Client: The target is the septation regulator SpoVG, from Bacillota: MDISVRIRKITREGAVKAIASVTIDEMFVIHDIKVIAGKTGDFVAMPSKKVPNGSYLDIVHPIHQEFRDIIFKAVMEEYEKAAGSSKTPVAM

The starting design is an 88-residue minibinder: GELSEEEYNEIVIDVVKKYFEKEGKPSEELLEELAEFLKEGISPNSILYYLLETKDPNMSYYKIWEQIEKLLEEIEEEYEKRLKEKNQ

Predicted complex (target, then binder):
Amino acid sequence: MDISVRIRKITREGAVKAIASVTIDEMFVIHDIKVIAGKTGDFVAMPSKKVPNGSYLDIVHPIHQEFRDIIFKAVMEEYEKAAGSSKTPVAM
Amino acid sequence: GELSEEEYNEIVIDVVKKYFEKEGKPSEELLEELAEFLKEGISPNSILYYLLETKDPNMSYYKIWEQIEKLLEEIEEEYEKRLKEKNQ
Repeated sequence: MDISVRIRKITREGAVKAIASVTIDEMFVIHDIKVIAGKTGDFVAMPSKKVPNGSYLDIVHPIHQEFRDIIFKAVMEEYEKAAGSSKTPVAM
Repeated sequence: GELSEEEYNEIVIDVVKKYFEKEGKPSEELLEELAEFLKEGISPNSILYYLLETKDPNMSYYKIWEQIEKLLEEIEEEYEKRLKEKNQ
């Protein structure tokens, strides 16, 4: 199973640190995965939608812990690369 | 009718607070994080997973999701209760 991640946006304020897309086996993409800053550690939030009674529900999530960990690791690795690169003075 | 996003978030906070009170007082930090995440539009599913895993790292993946489902049911019940009260 091949997981590739693309960081779409890095945010500097609030709890959301980044927005990412995750591609699985070059065949399936999940958009709007978020990197969230928690006080005990960062975590990944799945895309969600508002349902008719005003609540929000995840539209997808891993069923198994192993897959959840694979996605988390891949997203965080790519986030750290992107966050480090944005600090590089390219405009120089 | 429907409740506002702020009224919904208050329900989530109240239900989560009651749940963690069964295991001792929830930390002020936990409740502050919950409120911040809800304000940022992060779904309760993702927040609840984070909070449950953080509080009890020995809980299995399937038990975490079972507990999330129970909490979401409680949130929905309280939502409908408050919506009826608002419309009367």

Where does it sit?

Consultant: It lies across the target's strands, including Ile36, Phe43 and Tyr56 to Asp58, and reaches the loops around Ala15, Lys39 and His61. Binder helices 2 and 3 cover the strands, with helices 1 and 4 contributing at the edges. The structures and rankings are all computed, not measured in an assay.

Client: What does Y8V do, in helix 1?

Consultant: The mutant ranks about the same. Binder Tyr8 rests against target Ser55, and the smaller valine keeps that contact while adding Gly54. The ring seems dispensable, but the starting sequence remains the working design.

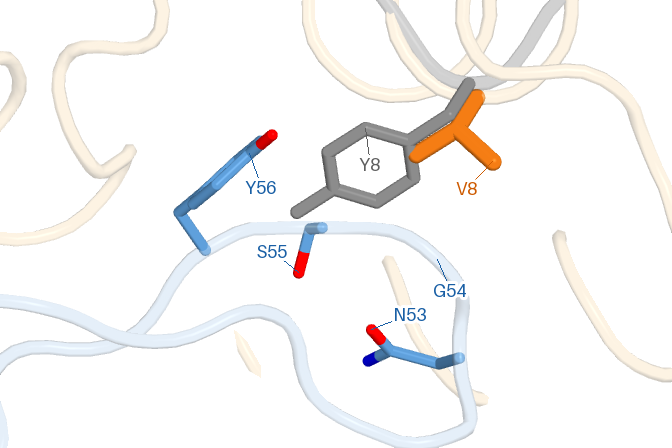
Y8V beside target Asn53 to Tyr56, with the old side chain gray, the new one orange and target residues blue. In every panel, a dashed line is a polar contact in that particular model; the text follows the consensus of the predictions, so the two can differ.

Client: How about I42M+Y61H?

Consultant: That ranks lower. Binder Ile42, in the loop before helix 3, lies against target Val16 and Ile36. Tyr61, in helix 4, hydrogen-bonds to the backbone of target Pro62 and spreads over Pro62 to Gln65 and Arg68. A flexible methionine or a smaller histidine might fit these surfaces less well, but the mutant has no reliable placement, and neither change can be singled out.

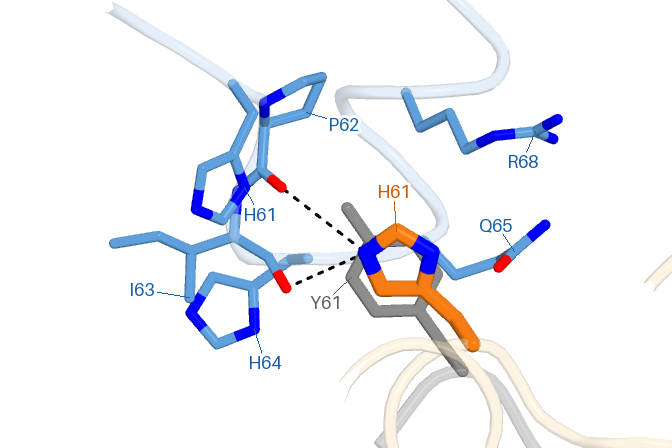
Y61H with target His61 to Gln65 and Arg68.

Client: And E33Q+F37D, both in helix 2?

Consultant: This mutant ranks lower, and its position on the target is uncertain. Binder Glu33 hydrogen-bonds to the backbone of target Lys39, while Phe37 covers target Ala15, Ile36, Ala37 and Phe43. Aspartate would put a charge on that nonpolar patch, a plausible cost, though the loss of Glu33's charge could also matter.

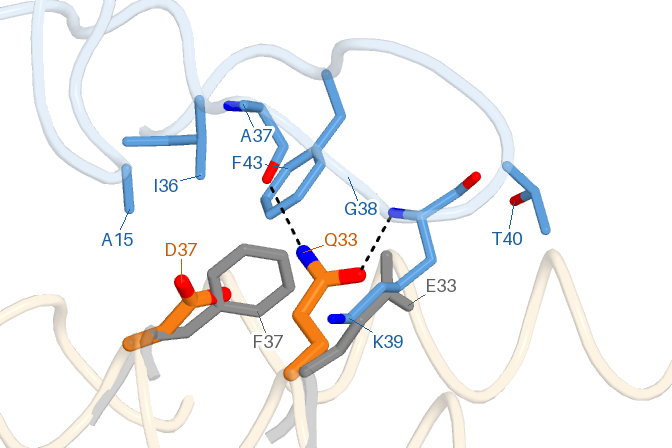
E33Q+F37D with target Ala15, Ile36 to Thr40 and Phe43.

Client: What happens with E29I+E32L?

Consultant: It ranks lower, with no trustworthy arrangement of the complex. In helix 2, Glu29 leans on target Lys39 and Glu32 only grazes it. Removing both negative charges near a lysine may be unfavorable, but their separate effects are unknown.

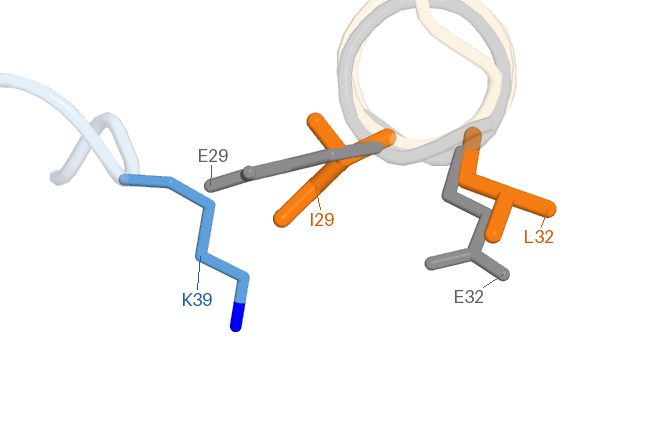
E29I+E32L with target Lys39.

Client: What about P44V, at the start of helix 3?

Consultant: It ranks higher and becomes the working design. Binder Pro44 simply rests on target Tyr56, whereas Val44 forms a backbone-to-backbone hydrogen bond with it. Proline has no amide hydrogen to donate, so replacing it probably lets the main chain pair with the target's strand. Binder Ser43 also gains contact with target Leu57, and Tyr49 a hydrogen bond to target Arg68, although Phe37 loses touch with target Ala37.

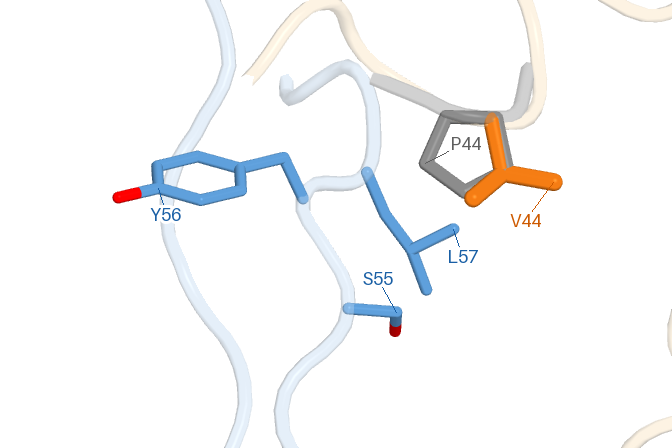
P44V with target Ser55, Tyr56 and Leu57.

Client: With Val44 in place, what does E36V do?

Consultant: The ranking holds level, so Glu36 stays. Either side chain at this helix 2 position only brushes target Ala15, which suggests that it contributes little.

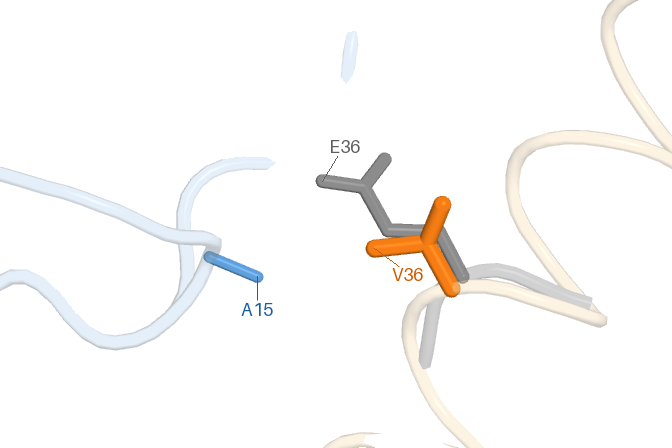
E36V with target Ala15.

Client: And F37Y?

Consultant: The mutant ranks lower. Tyrosine keeps the phenylalanine's contacts with target Ala15, Ile36 and Phe43, and adds a hydrogen bond to the backbone of target Ala37. The contacts alone do not explain the drop. Perhaps a polar hydroxyl costs more to accommodate on this patch than its bond returns.

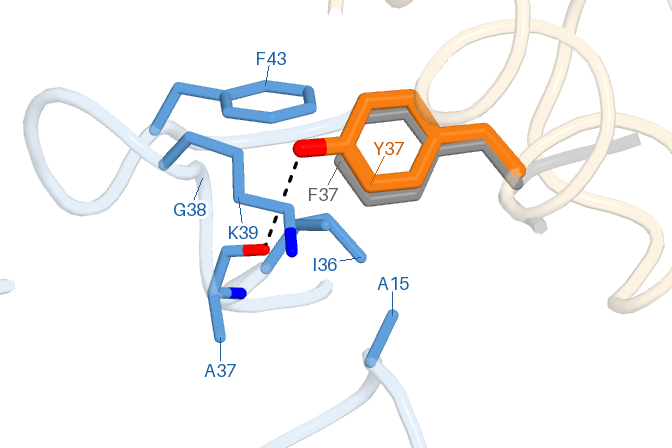
F37Y with target Ala15, Ile36 to Lys39 and Phe43.

Client: How does Y8V fare now that the binder has Val44?

Consultant: Here it ranks higher, and it joins the working design. Tyr8 touches target Gly54 and hydrogen-bonds to Ser55; valine gives up that bond but nestles against Asn53, Gly54 and Ser55. Binder Glu76 gains a hydrogen bond to target Asn53 and Ser46 one to the backbone of target Met46. Phe37 regains target Ala37, while Tyr49 loses its bond to target Arg68. Since the same change makes no difference with Pro44, its benefit appears to depend on how the neighboring strand is held.

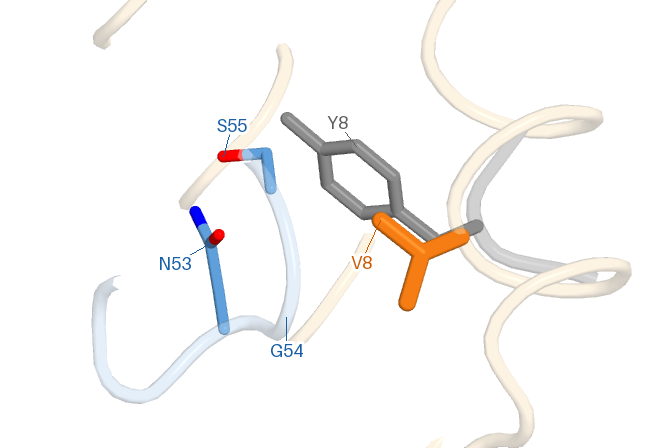
Y8V with target Asn53, Gly54 and Ser55.

Client: What does E33F do?

Consultant: It ranks far lower. Phenylalanine still touches target Lys39 but cannot make the glutamate's hydrogen bond to that residue's backbone. Binder Thr54 also loses its bond to target Thr40, and Phe37 its contact with target Ala37. This target loop seems to need a polar partner, for which bulk is no substitute.

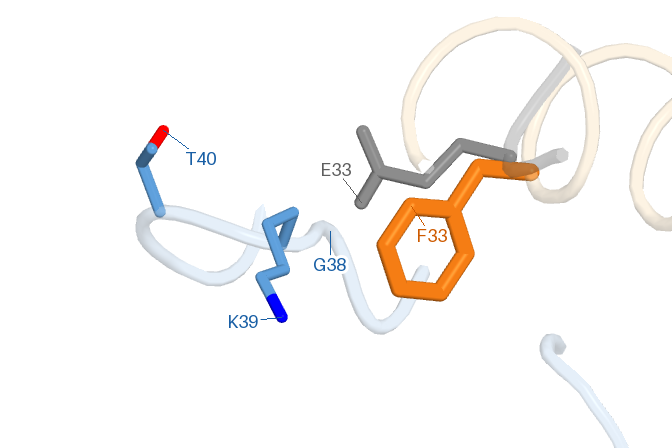
E33F with target Gly38, Lys39 and Thr40.

Client: And F37M?

Consultant: That mutant ranks lower. Of the phenylalanine's target partners, methionine keeps Phe43 but lets go of Ala15, Ile36 and Ala37. Binder Ser46 loses its bond to the target Met46 backbone too. Being nonpolar is apparently not enough, and a slim, flexible chain may cover the patch poorly.

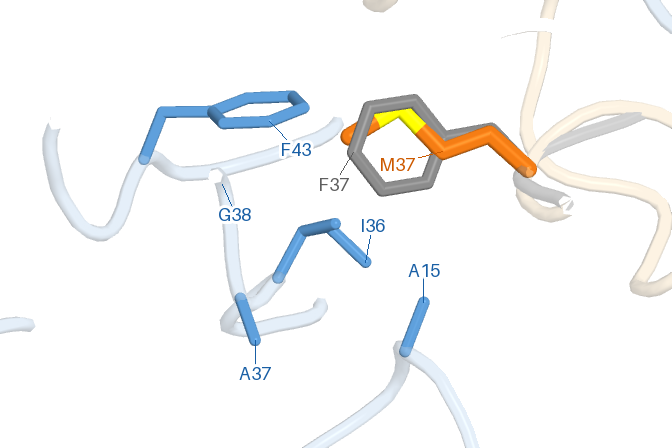
F37M with target Ala15, Ile36 to Gly38 and Phe43.

Client: What about E5D+V12I, in helix 1?

Consultant: The pair ranks higher, and both changes enter the working design. Binder Glu5 hardly reaches target Tyr56, whereas the shorter Asp5 forms a salt bridge with target Lys50. Val12 has no consistent contact, and Ile12 just skims target Ser55. Binder Glu33 also picks up target Gly38, while Ser43 loses target Leu57. The salt bridge is an appealing explanation, but neither change appears alone, so the credit belongs to the pair.

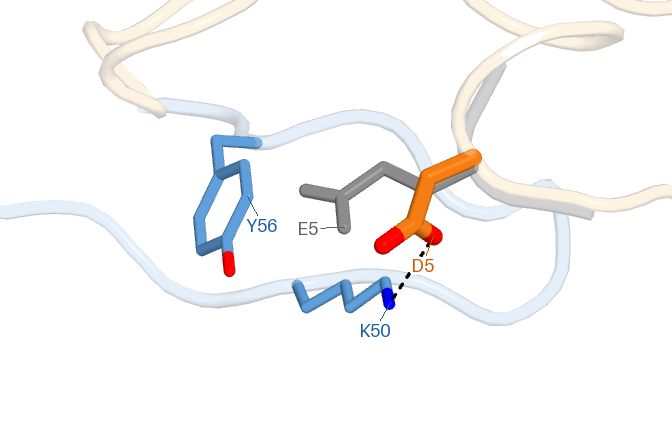
E5D with target Lys50 and Tyr56.

Client: How does Y50A come out?

Consultant: It ranks lower. From helix 3, Tyr50 lies on target Gly38 and Phe43 and hydrogen-bonds to Thr40 and to the backbones of Lys39 and Thr40. Alanine retains only Phe43. Binder Thr54 also loses its bond to target Thr40, and a new bond from Ser43 to the target Asp58 backbone does not make up the difference. Tyrosine probably suits this spot because its ring covers the strands while its hydroxyl reaches the loop.

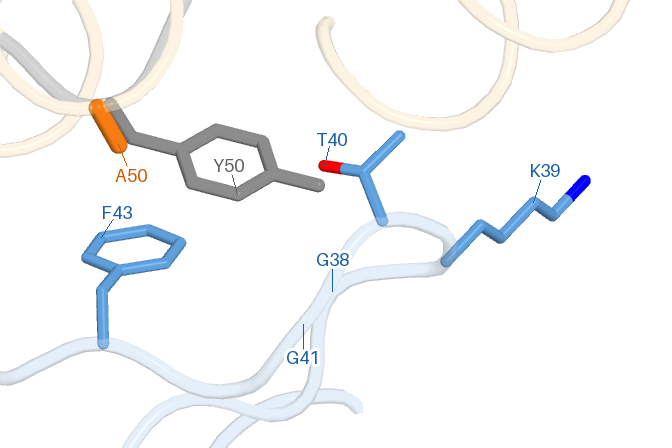
Y50A with target Gly38 to Gly41 and Phe43.

Client: And F37I+Y79W?

Consultant: The ranking is essentially unchanged, and neither change is kept. Ile37 holds on to target Ile36 and Phe43 but loses Ala15 and Ala37. In helix 4, Trp79 keeps the tyrosine's contact with target Asn53 and adds a hydrogen bond to its backbone. Binder Glu40 now touches target Val16, but loses Gly14 and its bonds to the Ala15 and Val16 backbones. Isoleucine may be tolerated, or tryptophan may offset its cost.

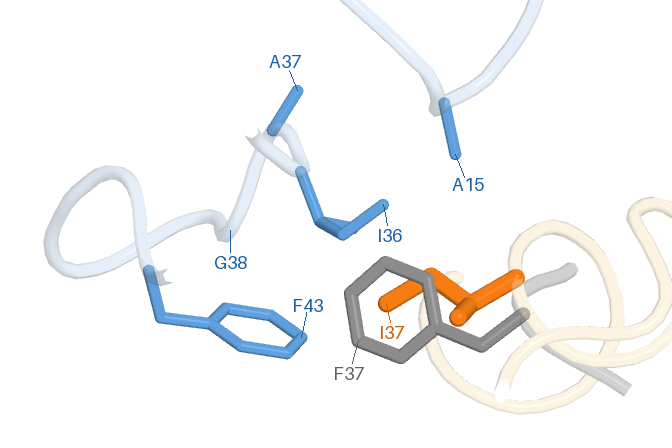
F37I with target Ala15, Ile36 to Gly38 and Phe43.

Client: What does E32D do?

Consultant: It ranks on a par with the working design, which keeps Glu32. That glutamate now forms a salt bridge with target Lys39, and the shorter aspartate makes no steady contact, while binder Val8 gains contact with target Asn53. The bridge looks optional, at least while a negative charge remains nearby.

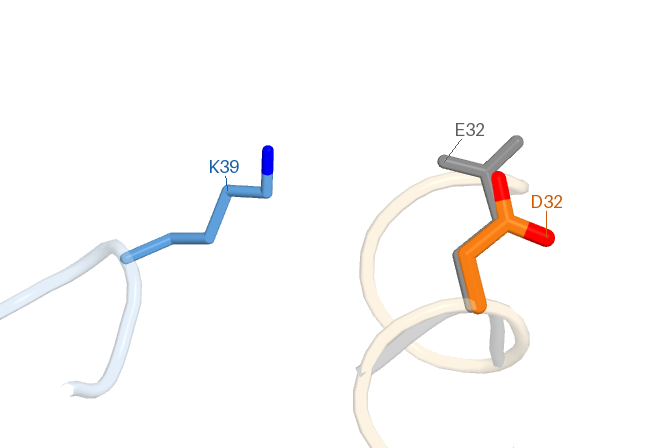
E32D with target Lys39.

Client: How about V44L?

Consultant: This one ranks higher and takes over as the working design. Leucine preserves the backbone hydrogen bond with target Tyr56, and its longer side chain reaches target Leu57. That added nonpolar contact plausibly accounts for the gain. Meanwhile, binder Val8 shifts from target Ser55 toward Asn53, and Ser46 loses a hydrogen bond to target Asp58.

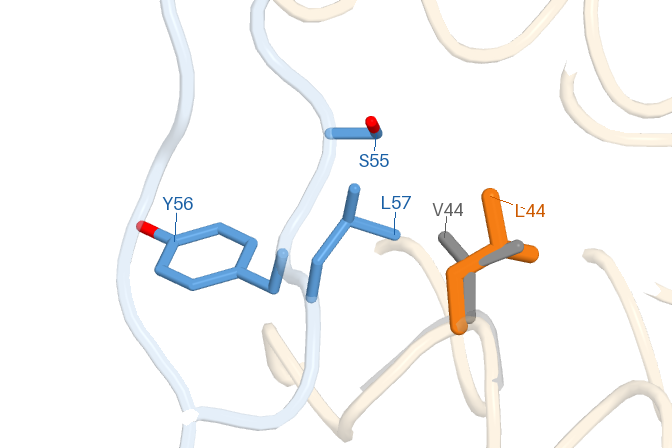
V44L with target Ser55, Tyr56 and Leu57.

Client: And A35R?

Consultant: Its rank is about the same, so Ala35 stays. Neither residue at this helix 2 position engages the target consistently, and a new contact between binder Glu36 and target Ala15 brings no evident benefit.

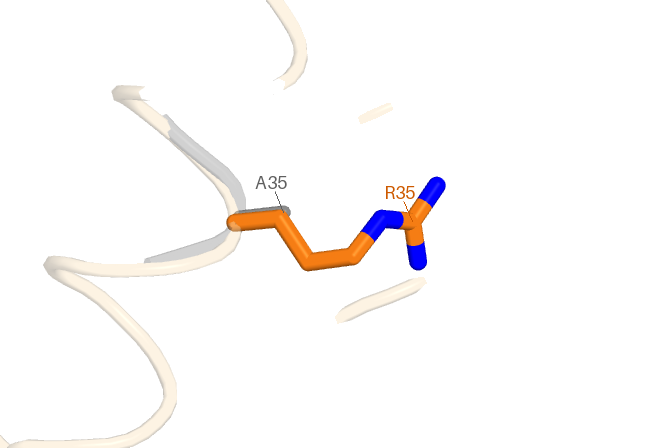
A35R, with no target residue close enough to be drawn.

Client: Which design is best overall?

Consultant: The one carrying E5D+Y8V+V12I+P44L, which ranks far higher than the start and has a confidently predicted interface. Its sequence is: GELSDEEVNEIIIDVVKKYFEKEGKPSEELLEELAEFLKEGISLNSILYYLLETKDPNMSYYKIWEQIEKLLEEIEEEYEKRLKEKNQ

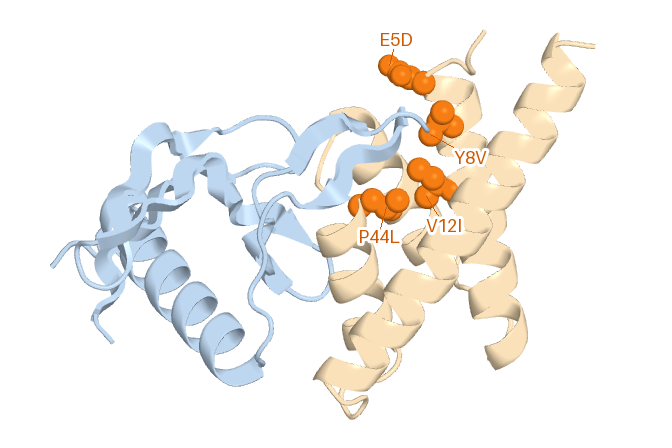
The whole final complex, with the target pale blue, the binder pale orange and side chains that differ from the start as orange spheres.

Client: So what does this target want from a binder?

Consultant: The predictions favor a nonpolar center with well-placed polar partners around it. Binder Phe37 covers the patch around target Ile36 and Phe43, while Tyr50 and Glu33 hydrogen-bond to the target's Lys39 and Thr40 loop. Position 44 does best with leucine, whose backbone pairs with target Tyr56 while its side chain meets Leu57.

At the edge, the predictions favor a compact valine at position 8 once Pro44 is replaced, and Asp5, facing target Lys50, together with Ile12. Binder Ile42 and Tyr61 are worth keeping, though the evidence covers them only as a pair. Positions 35 and 36 look permissive.

They argue against proline at 44, phenylalanine at 33, tyrosine or methionine at 37, trimming Tyr50 to alanine, and making both Glu29 and Glu32 nonpolar. An extra hydrogen bond alone does not guarantee better predicted binding.